An arginine on one strand of our target, a DUF448 domain-containing protein from a Candidatus Rokubacteria bacterium, sits where both chains of an antibody Fv meet it. Around it lie more arginines, a tryptophan and stretches of accessible backbone. The structures and binding effects we'll discuss are computed rather than measured, and may be mistaken.

Here is the target: MDDGTRERGTTRRWRRPGVSASAIPWRTCIGCRKVKPQADLMRLVRGPDGRVEMDRRGPGRGAYVCTSEECIGRALKGGRLAQAFRKPCEAGESLTRWVPRR

And here is the starting antibody: VH: QVQLQESGPGLVKPSETLSLTCTVSGYSISSGNYWGWIRQPPGKGLEWIGSIDYSGSSYYNPSLKTRVTISVDTSKNQFSLKLSSVTAADTAVYYCARESYFSDSEDSGGPFVFDIWGQGTMVTVSS VL: QSALTQPPSASGSPGQSVTISCTGTSSVVEYVFYVSWYQQHPGKAPKLMIYENSNRPSGVPDRFSGSKSGNTASLTVSGLQAEDEADYYCSSKDIKGHVVFGGGTKLTVL

This is the structural model for those sequences.
Amino acid sequence: MDDGTRERGTTRRWRRPGVSASAIPWRTCIGCRKVKPQADLMRLVRGPDGRVEMDRRGPGRGAYVCTSEECIGRALKGGRLAQAFRKPCEAGESLTRWVPRR
Amino acid sequence: QVQLQESGPGLVKPSETLSLTCTVSGYSISSGNYWGWIRQPPGKGLEWIGSIDYSGSSYYNPSLKTRVTISVDTSKNQFSLKLSSVTAADTAVYYCARESYFSDSEDSGGPFVFDIWGQGTMVTVSS
Amino acid sequence: QSALTQPPSASGSPGQSVTISCTGTSSVVEYVFYVSWYQQHPGKAPKLMIYENSNRPSGVPDRFSGSKSGNTASLTVSGLQAEDEADYYCSSKDIKGHVVFGGGTKLTVL
Repeated sequence: MDDGTRERGTTRRWRRPGVSASAIPWRTCIGCRKVKPQADLMRLVRGPDGRVEMDRRGPGRGAYVCTSEECIGRALKGGRLAQAFRKPCEAGESLTRWVPRR
Repeated sequence: QVQLQESGPGLVKPSETLSLTCTVSGYSISSGNYWGWIRQPPGKGLEWIGSIDYSGSSYYNPSLKTRVTISVDTSKNQFSLKLSSVTAADTAVYYCARESYFSDSEDSGGPFVFDIWGQGTMVTVSS
Repeated sequence: QSALTQPPSASGSPGQSVTISCTGTSSVVEYVFYVSWYQQHPGKAPKLMIYENSNRPSGVPDRFSGSKSGNTASLTVSGLQAEDEADYYCSSKDIKGHVVFGGGTKLTVL
């Protein structure tokens, strides 16, 4: 069942050669696969130990997820973190505390 | 060397259900990918039918949604398409494909794209 | 619903450059934020050539390049070769995660 809803974004990047500087950065939520402005999503970063945490400013590859229990819960399934980071991943406490253990 | 192979009947009668299976080899279907079905009527363009991940989270083309079911069998490393109530307009080559989260940027925010495709199978709807 | 428009055909001579456009309709700008391109030879499956507007997967020659300006993406094939004769499809997703393909462009090498 599809859920089409609204999004906004505002962030420019200079590190990507060949990308139009006028484009507002939009990212796919790895939970629900909807496209939203980067500013409306939570950035995730994989640390050197393979643990993924919320980190808006951290170095390295970022992945993005809606800040909701449903989307974060979906992102933790099916190896999606590993696909997004192209490496083995372990969900960190900043992610697991969003999703009930039950 | 990931390979995808479509299988199923090449001839389906009108009003019946088209049923196809995609067998994945060299890669686990339980990965974080989506798995998609795309069709192409003879001489025409590509049309996305739907995508599913191993947990059953699915997305369907709205124009087909009432007639389409995609399912996964992780024990066989397969996913399947059923398209009900077919007509001649459903005659097409049907492809299965792996849909991967595919980005080369430092900020991995790119879309899912179809990076590996099956060879396709022709399905004709005819009485 | 397809919201991506491509010219039905394009042509060029060997060694030249050809550009194929892919335009989101004026009412659906969000579809053109991330565009991918697929090459399809007759009787064969499509092959991913460009993702994320301008990136090439491993094994795709650098004479294939992608760009995007506003709601229009472009695929440029430079140093045109006979084997480049194929159909080319752009693709993007709508904001709900549904996949959209353009109508396709038949590239002829003269």

HC and LC mark heavy- and light-chain residues, numbered sequentially along each chain; unmarked residues, like our arginine, R33, are the target's. Each variant is built on the best design so far, the reference.

We set HC Y101F + HC D107V against the reference, and its predicted binding is inferior. In CDR-H3, HC Y101 rests on I30 and A84, while HC D107 forms a salt bridge with R43 and a hydrogen bond with Y64. Phenylalanine keeps the ring, but valine cannot replace the charge, perhaps the costlier loss. No reliable pose emerges.

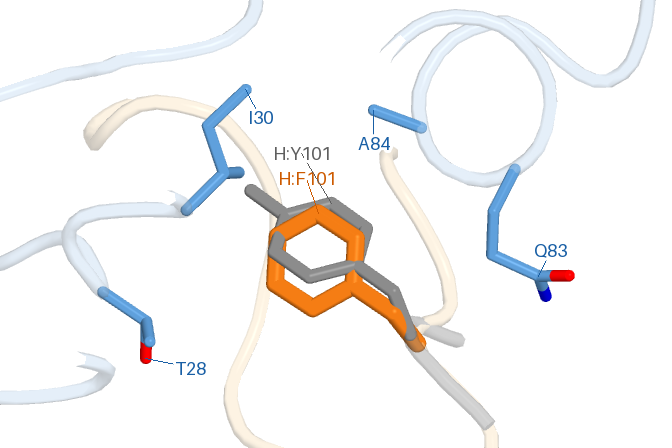
HC Y101F laid onto the earlier pose near I30 and A84, with the old side chain gray, the new orange and target residues blue. In every panel, a dashed line is a polar contact in that particular model; the discussion ignores those that don't recur across predictions.

Predicted affinity after HC S51D + HC S108W + HC G110Q + LC E52Q: reduced. The serines only graze the target, and LC E52 makes no lasting contact. HC G110, though, hydrogen-bonds to T28 through its backbone. Added bulk may crowd this part of CDR-H3, but the variant's placement is uncertain.

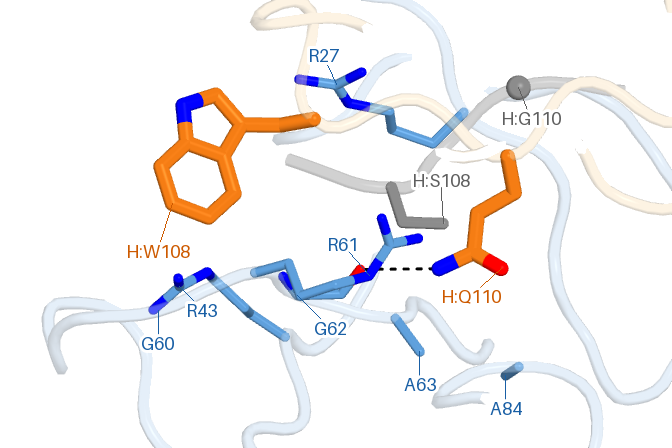
HC S108W and HC G110Q with R27, R43 and G60 through A63.

HC S51Q + HC S100T is predicted to bind less avidly than the reference. HC S51 in CDR-H2 brushes R33, and HC S100 in CDR-H3 brushes Q83. Both grow, and the pose becomes doubtful; such faint contacts don't explain why.

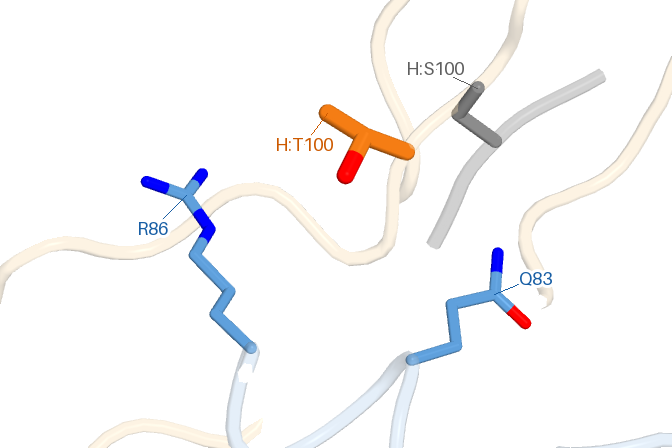
HC S100T with Q83 and R86.

The computed outcome of HC F112Y + LC K96N is a gain in binding. The CDR-H3 ring, now bearing a hydroxyl, stays against T28 but gives up R33. In CDR-L3, asparagine removes a positive charge near K34, plausibly easing repulsion. Elsewhere, HC Y101 reaches A63, and LC I95 pairs backbones with V35. We can't divide the credit, and both changes enter the reference.

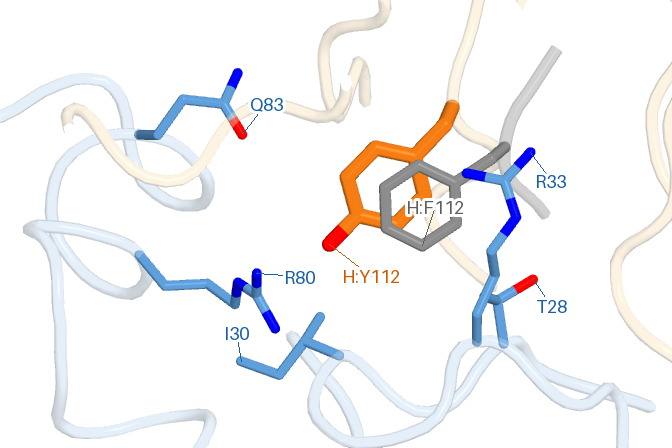
HC F112Y with T28, I30 and R33.

Set against this reference, HC E99P + HC G109V shows far inferior predicted binding. Proline removes the salt bridge from HC E99 to R33. Valine puts a branched side chain where HC G109 meets the backbone of T28. Either could unseat CDR-H3, and the model finds no convincing arrangement.

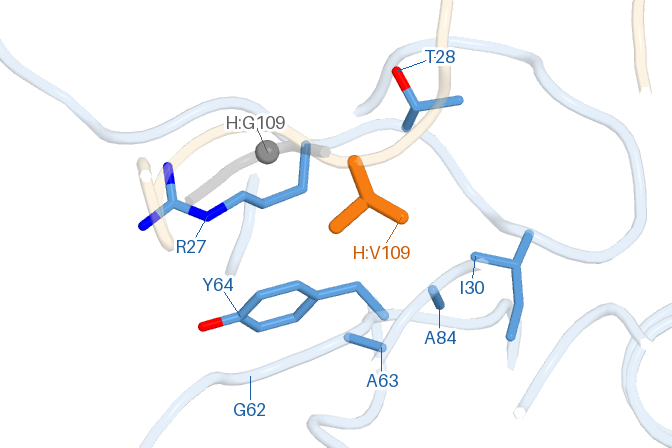
HC G109V with T28, G62 and Y64.

Predicted affinity after HC D53F + HC D104L: greatly reduced. HC D53 in CDR-H2 pairs with R80 on a helix, and HC D104 in CDR-H3 with R61 and R86. Hydrophobic replacements offer those arginines no countercharge, which may be why the complex cannot be placed with confidence.

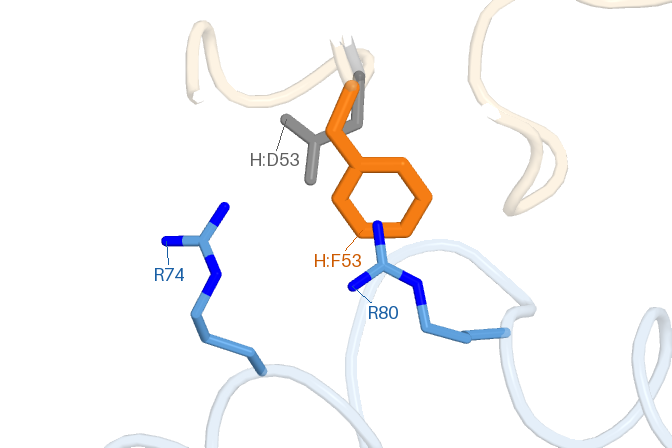
HC D53F laid onto the earlier pose, with R74 and R80.

HC N33E + LC Y31F is expected to bind less avidly than the reference. In CDR-H1, glutamate lies against Q83 as asparagine did; in CDR-L1, phenylalanine keeps the contact with W26. The differences appear elsewhere: HC Y101 leaves A63, and LC Y34 loses its hydrogen bond to R27, although the HC S108 backbone gains one. The cause seems indirect.

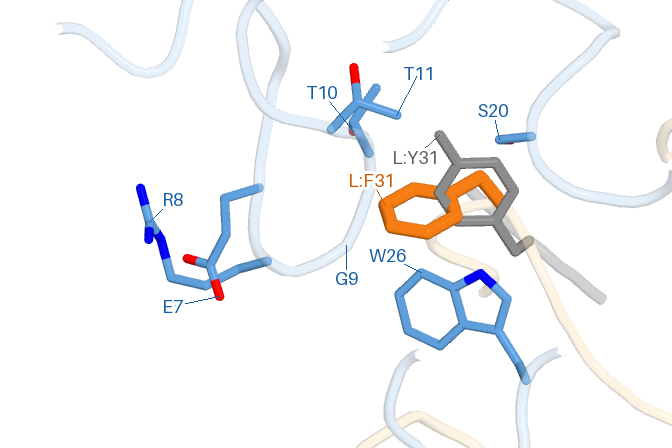
LC Y31F with S20 and W26, the old binder laid onto the new pose.

The computed outcome of HC Y59H + HC S103W is a large loss of binding. HC Y59 in CDR-H2 leans on R33 and hydrogen-bonds to the C32 backbone, while the HC S103 backbone bonds to R61. Histidine shortens one side chain and tryptophan greatly enlarges the other. Without a trustworthy pose, we can't apportion blame.

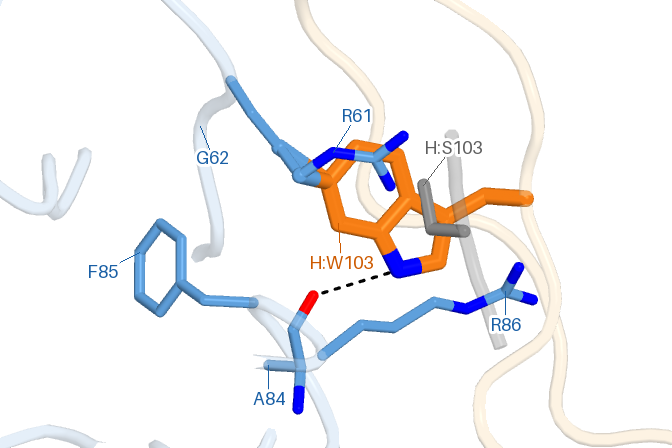
HC S103W with R61, A84 and R86.

We compare HC G109P + HC Y112K with the reference, and predicted binding is far inferior. Both positions face T28. Proline lacks glycine's flexibility and backbone NH, and lysine trades a packing ring for positive charge near R33. The pose is unresolved, but as with valine, losing HC G109 may distort a close backbone fit.

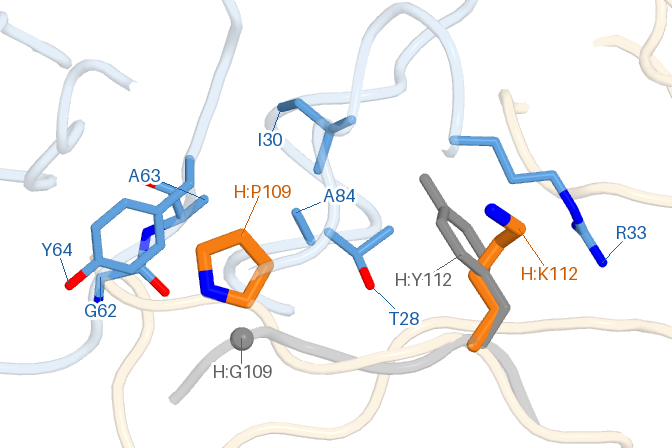
HC G109P and HC Y112K laid onto the earlier pose, with T28, I30 and R33.

Predicted affinity after HC S103W + LC I95S: reduced. This time the tryptophan settles against R61, its backbone bonding to R86, but HC F102 leaves R86 and HC Y101 leaves A63. Serine at LC 95 keeps the backbone bond to V35 while losing isoleucine's contact with W26. Lost packing may outweigh what the tryptophan adds.

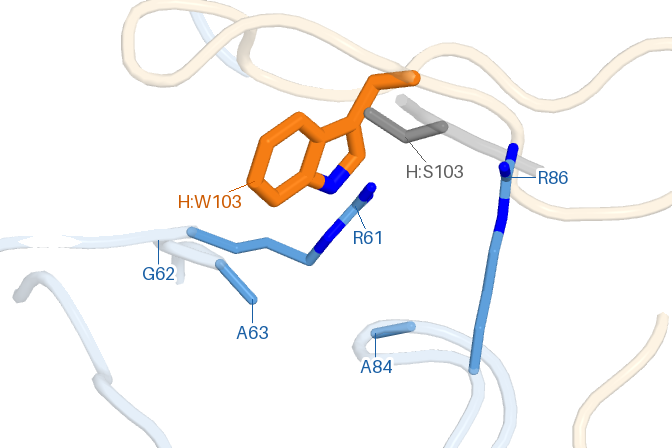
HC S103W with R61, A63 and R86.

HC Y34F + HC Y54L is predicted to bind about as well as the reference, which we keep. In CDR-H1, phenylalanine retains R33 and adds R80, while nearby HC Y59 gains packing against C32. In CDR-H2, leucine abandons tyrosine's contacts with K77 and G78, including a hydrogen bond. Either gains offset losses, or those contacts matter little.

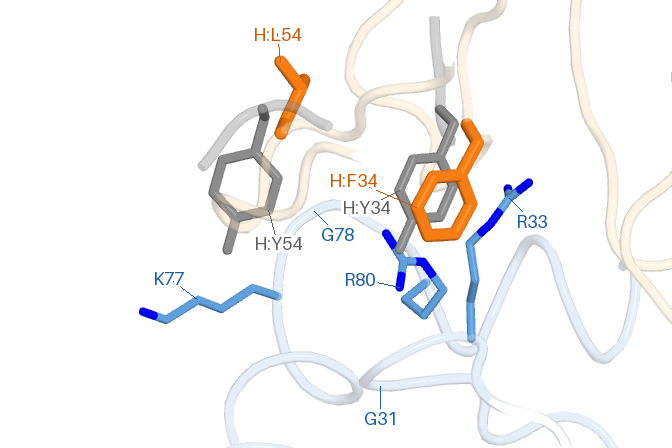
HC Y34F and HC Y54L with R33, K77, G78 and R80.

The computed outcome of HC D53P + HC D104Y + HC S105T + LC S58H is a large loss of binding. HC S105 only skims R61 and G62, and LC S58 has no stable contact. No dependable pose appears, so suspicion falls on again removing both aspartates, the partners of R80, R61 and R86.

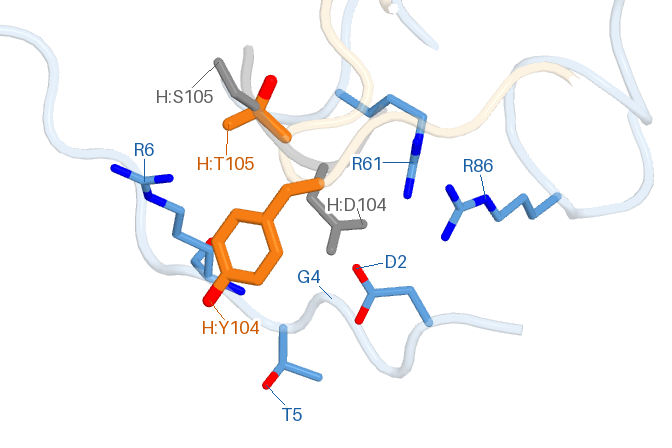
HC D104Y and HC S105T laid onto the earlier pose, with R61 and R86.

Set against the reference, HC F102H + HC S108G + LC F33V + LC Y34L shows superior predicted binding, and all are carried forward. The pose shifts. Histidine lets go of R86, while glycine, where serine scarcely touched, makes a backbone bond to R27. In CDR-L1, valine keeps W26 but releases V35, and leucine takes up V35, surrendering tyrosine's bond to R27. HC D107 swaps its backbone bond to R27 for a salt bridge, and HC Y34 bonds to R80. Smaller side chains may together allow a better fit.

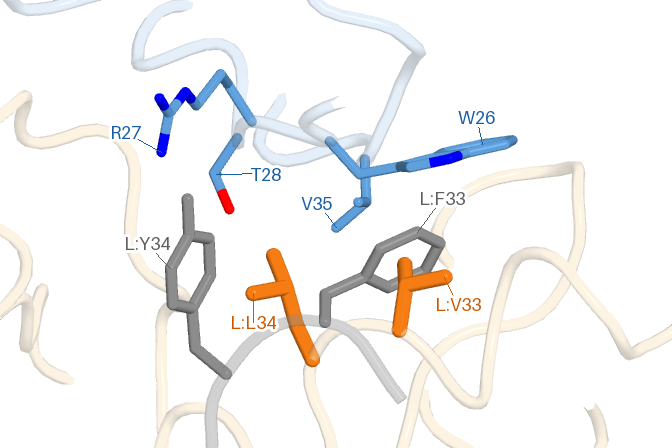
LC Y34L and LC F33V with W26, R27 and V35.

Predicted affinity after HC Y54I + HC Y112P: reduced. Isoleucine loses the hydrogen bond to G78. Proline leaves T28 and R33, both now touched by HC Y112, and CDR-H3 backbone bonds to R27, Y64 and R86 vanish, despite some new contacts. Since leucine at HC 54 was tolerated earlier, proline is the likelier cause.

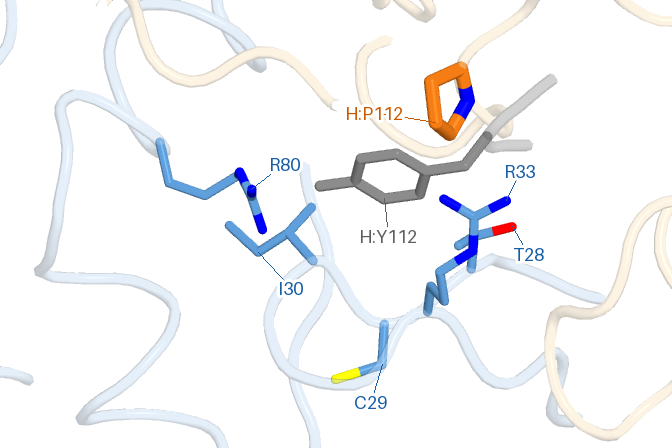
HC Y112P with T28, I30 and R33.

HC Y59H + HC D104G is predicted to bind more avidly than the reference, and replaces it. HC Y59 has only glancing contacts by now, whereas histidine lies against R33 and hydrogen-bonds to it. Glycine forfeits the R86 salt bridge. HC Y34 and HC Y54 lose bonds to R80 and G78, but HC D53, HC S55 and HC S57 engage R74. So histidine can be accommodated here and HC D104 can go, which suggests that losing HC D53 mattered more earlier.

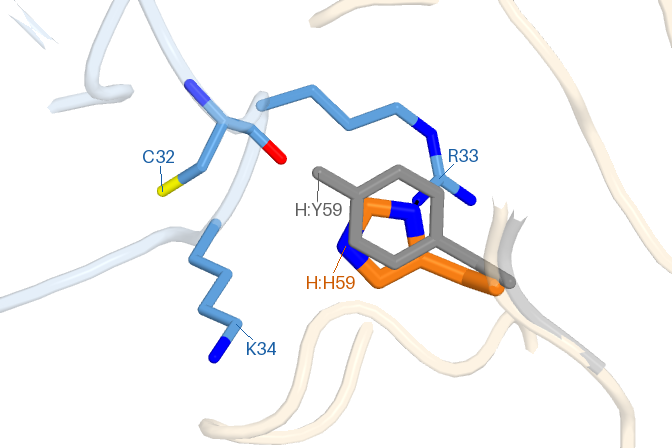
HC Y59H with C32, R33 and K34, the old binder laid onto the new pose.

That variant is our best overall, with a confident modelled interface and far better predicted binding than the start. It carries HC Y59H + HC F102H + HC D104G + HC S108G + HC F112Y and LC F33V + LC Y34L + LC K96N.

Its sequence is: VH: QVQLQESGPGLVKPSETLSLTCTVSGYSISSGNYWGWIRQPPGKGLEWIGSIDYSGSSHYNPSLKTRVTISVDTSKNQFSLKLSSVTAADTAVYYCARESYHSGSEDGGGPYVFDIWGQGTMVTVSS VL: QSALTQPPSASGSPGQSVTISCTGTSSVVEYVVLVSWYQQHPGKAPKLMIYENSNRPSGVPDRFSGSKSGNTASLTVSGLQAEDEADYYCSSKDINGHVVFGGGTKLTVL

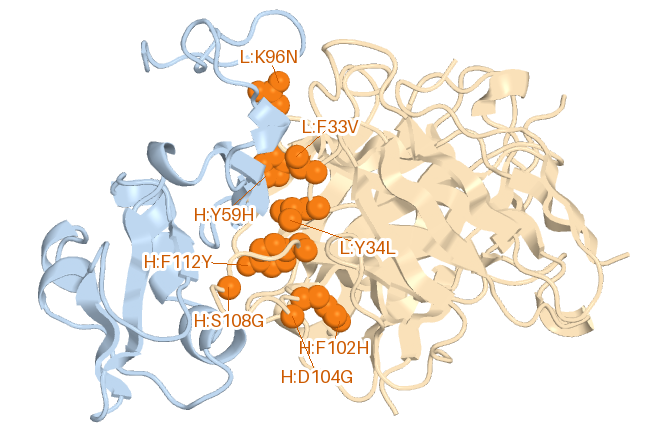
The final complex, target pale blue and binder pale orange, with changed side chains as orange spheres.

So what does this target want? Remembering that no change was tested alone, the predictions favor well-placed acids: HC E99 for R33, HC D53 for R74 and R80, and HC D107 for R27. They favor glycines at HC 108 through 110, whose backbone meets R27 and T28. Rings suit HC 34, HC 59 and HC 112 around R33, and HC 101 against I30 and A84, while modest hydrophobic side chains suit LC 33 and LC 34 against W26 and V35. The predictions argue against stripping those acids, putting bulk or proline into the glycine run, or replacing the HC 112 ring with lysine or proline.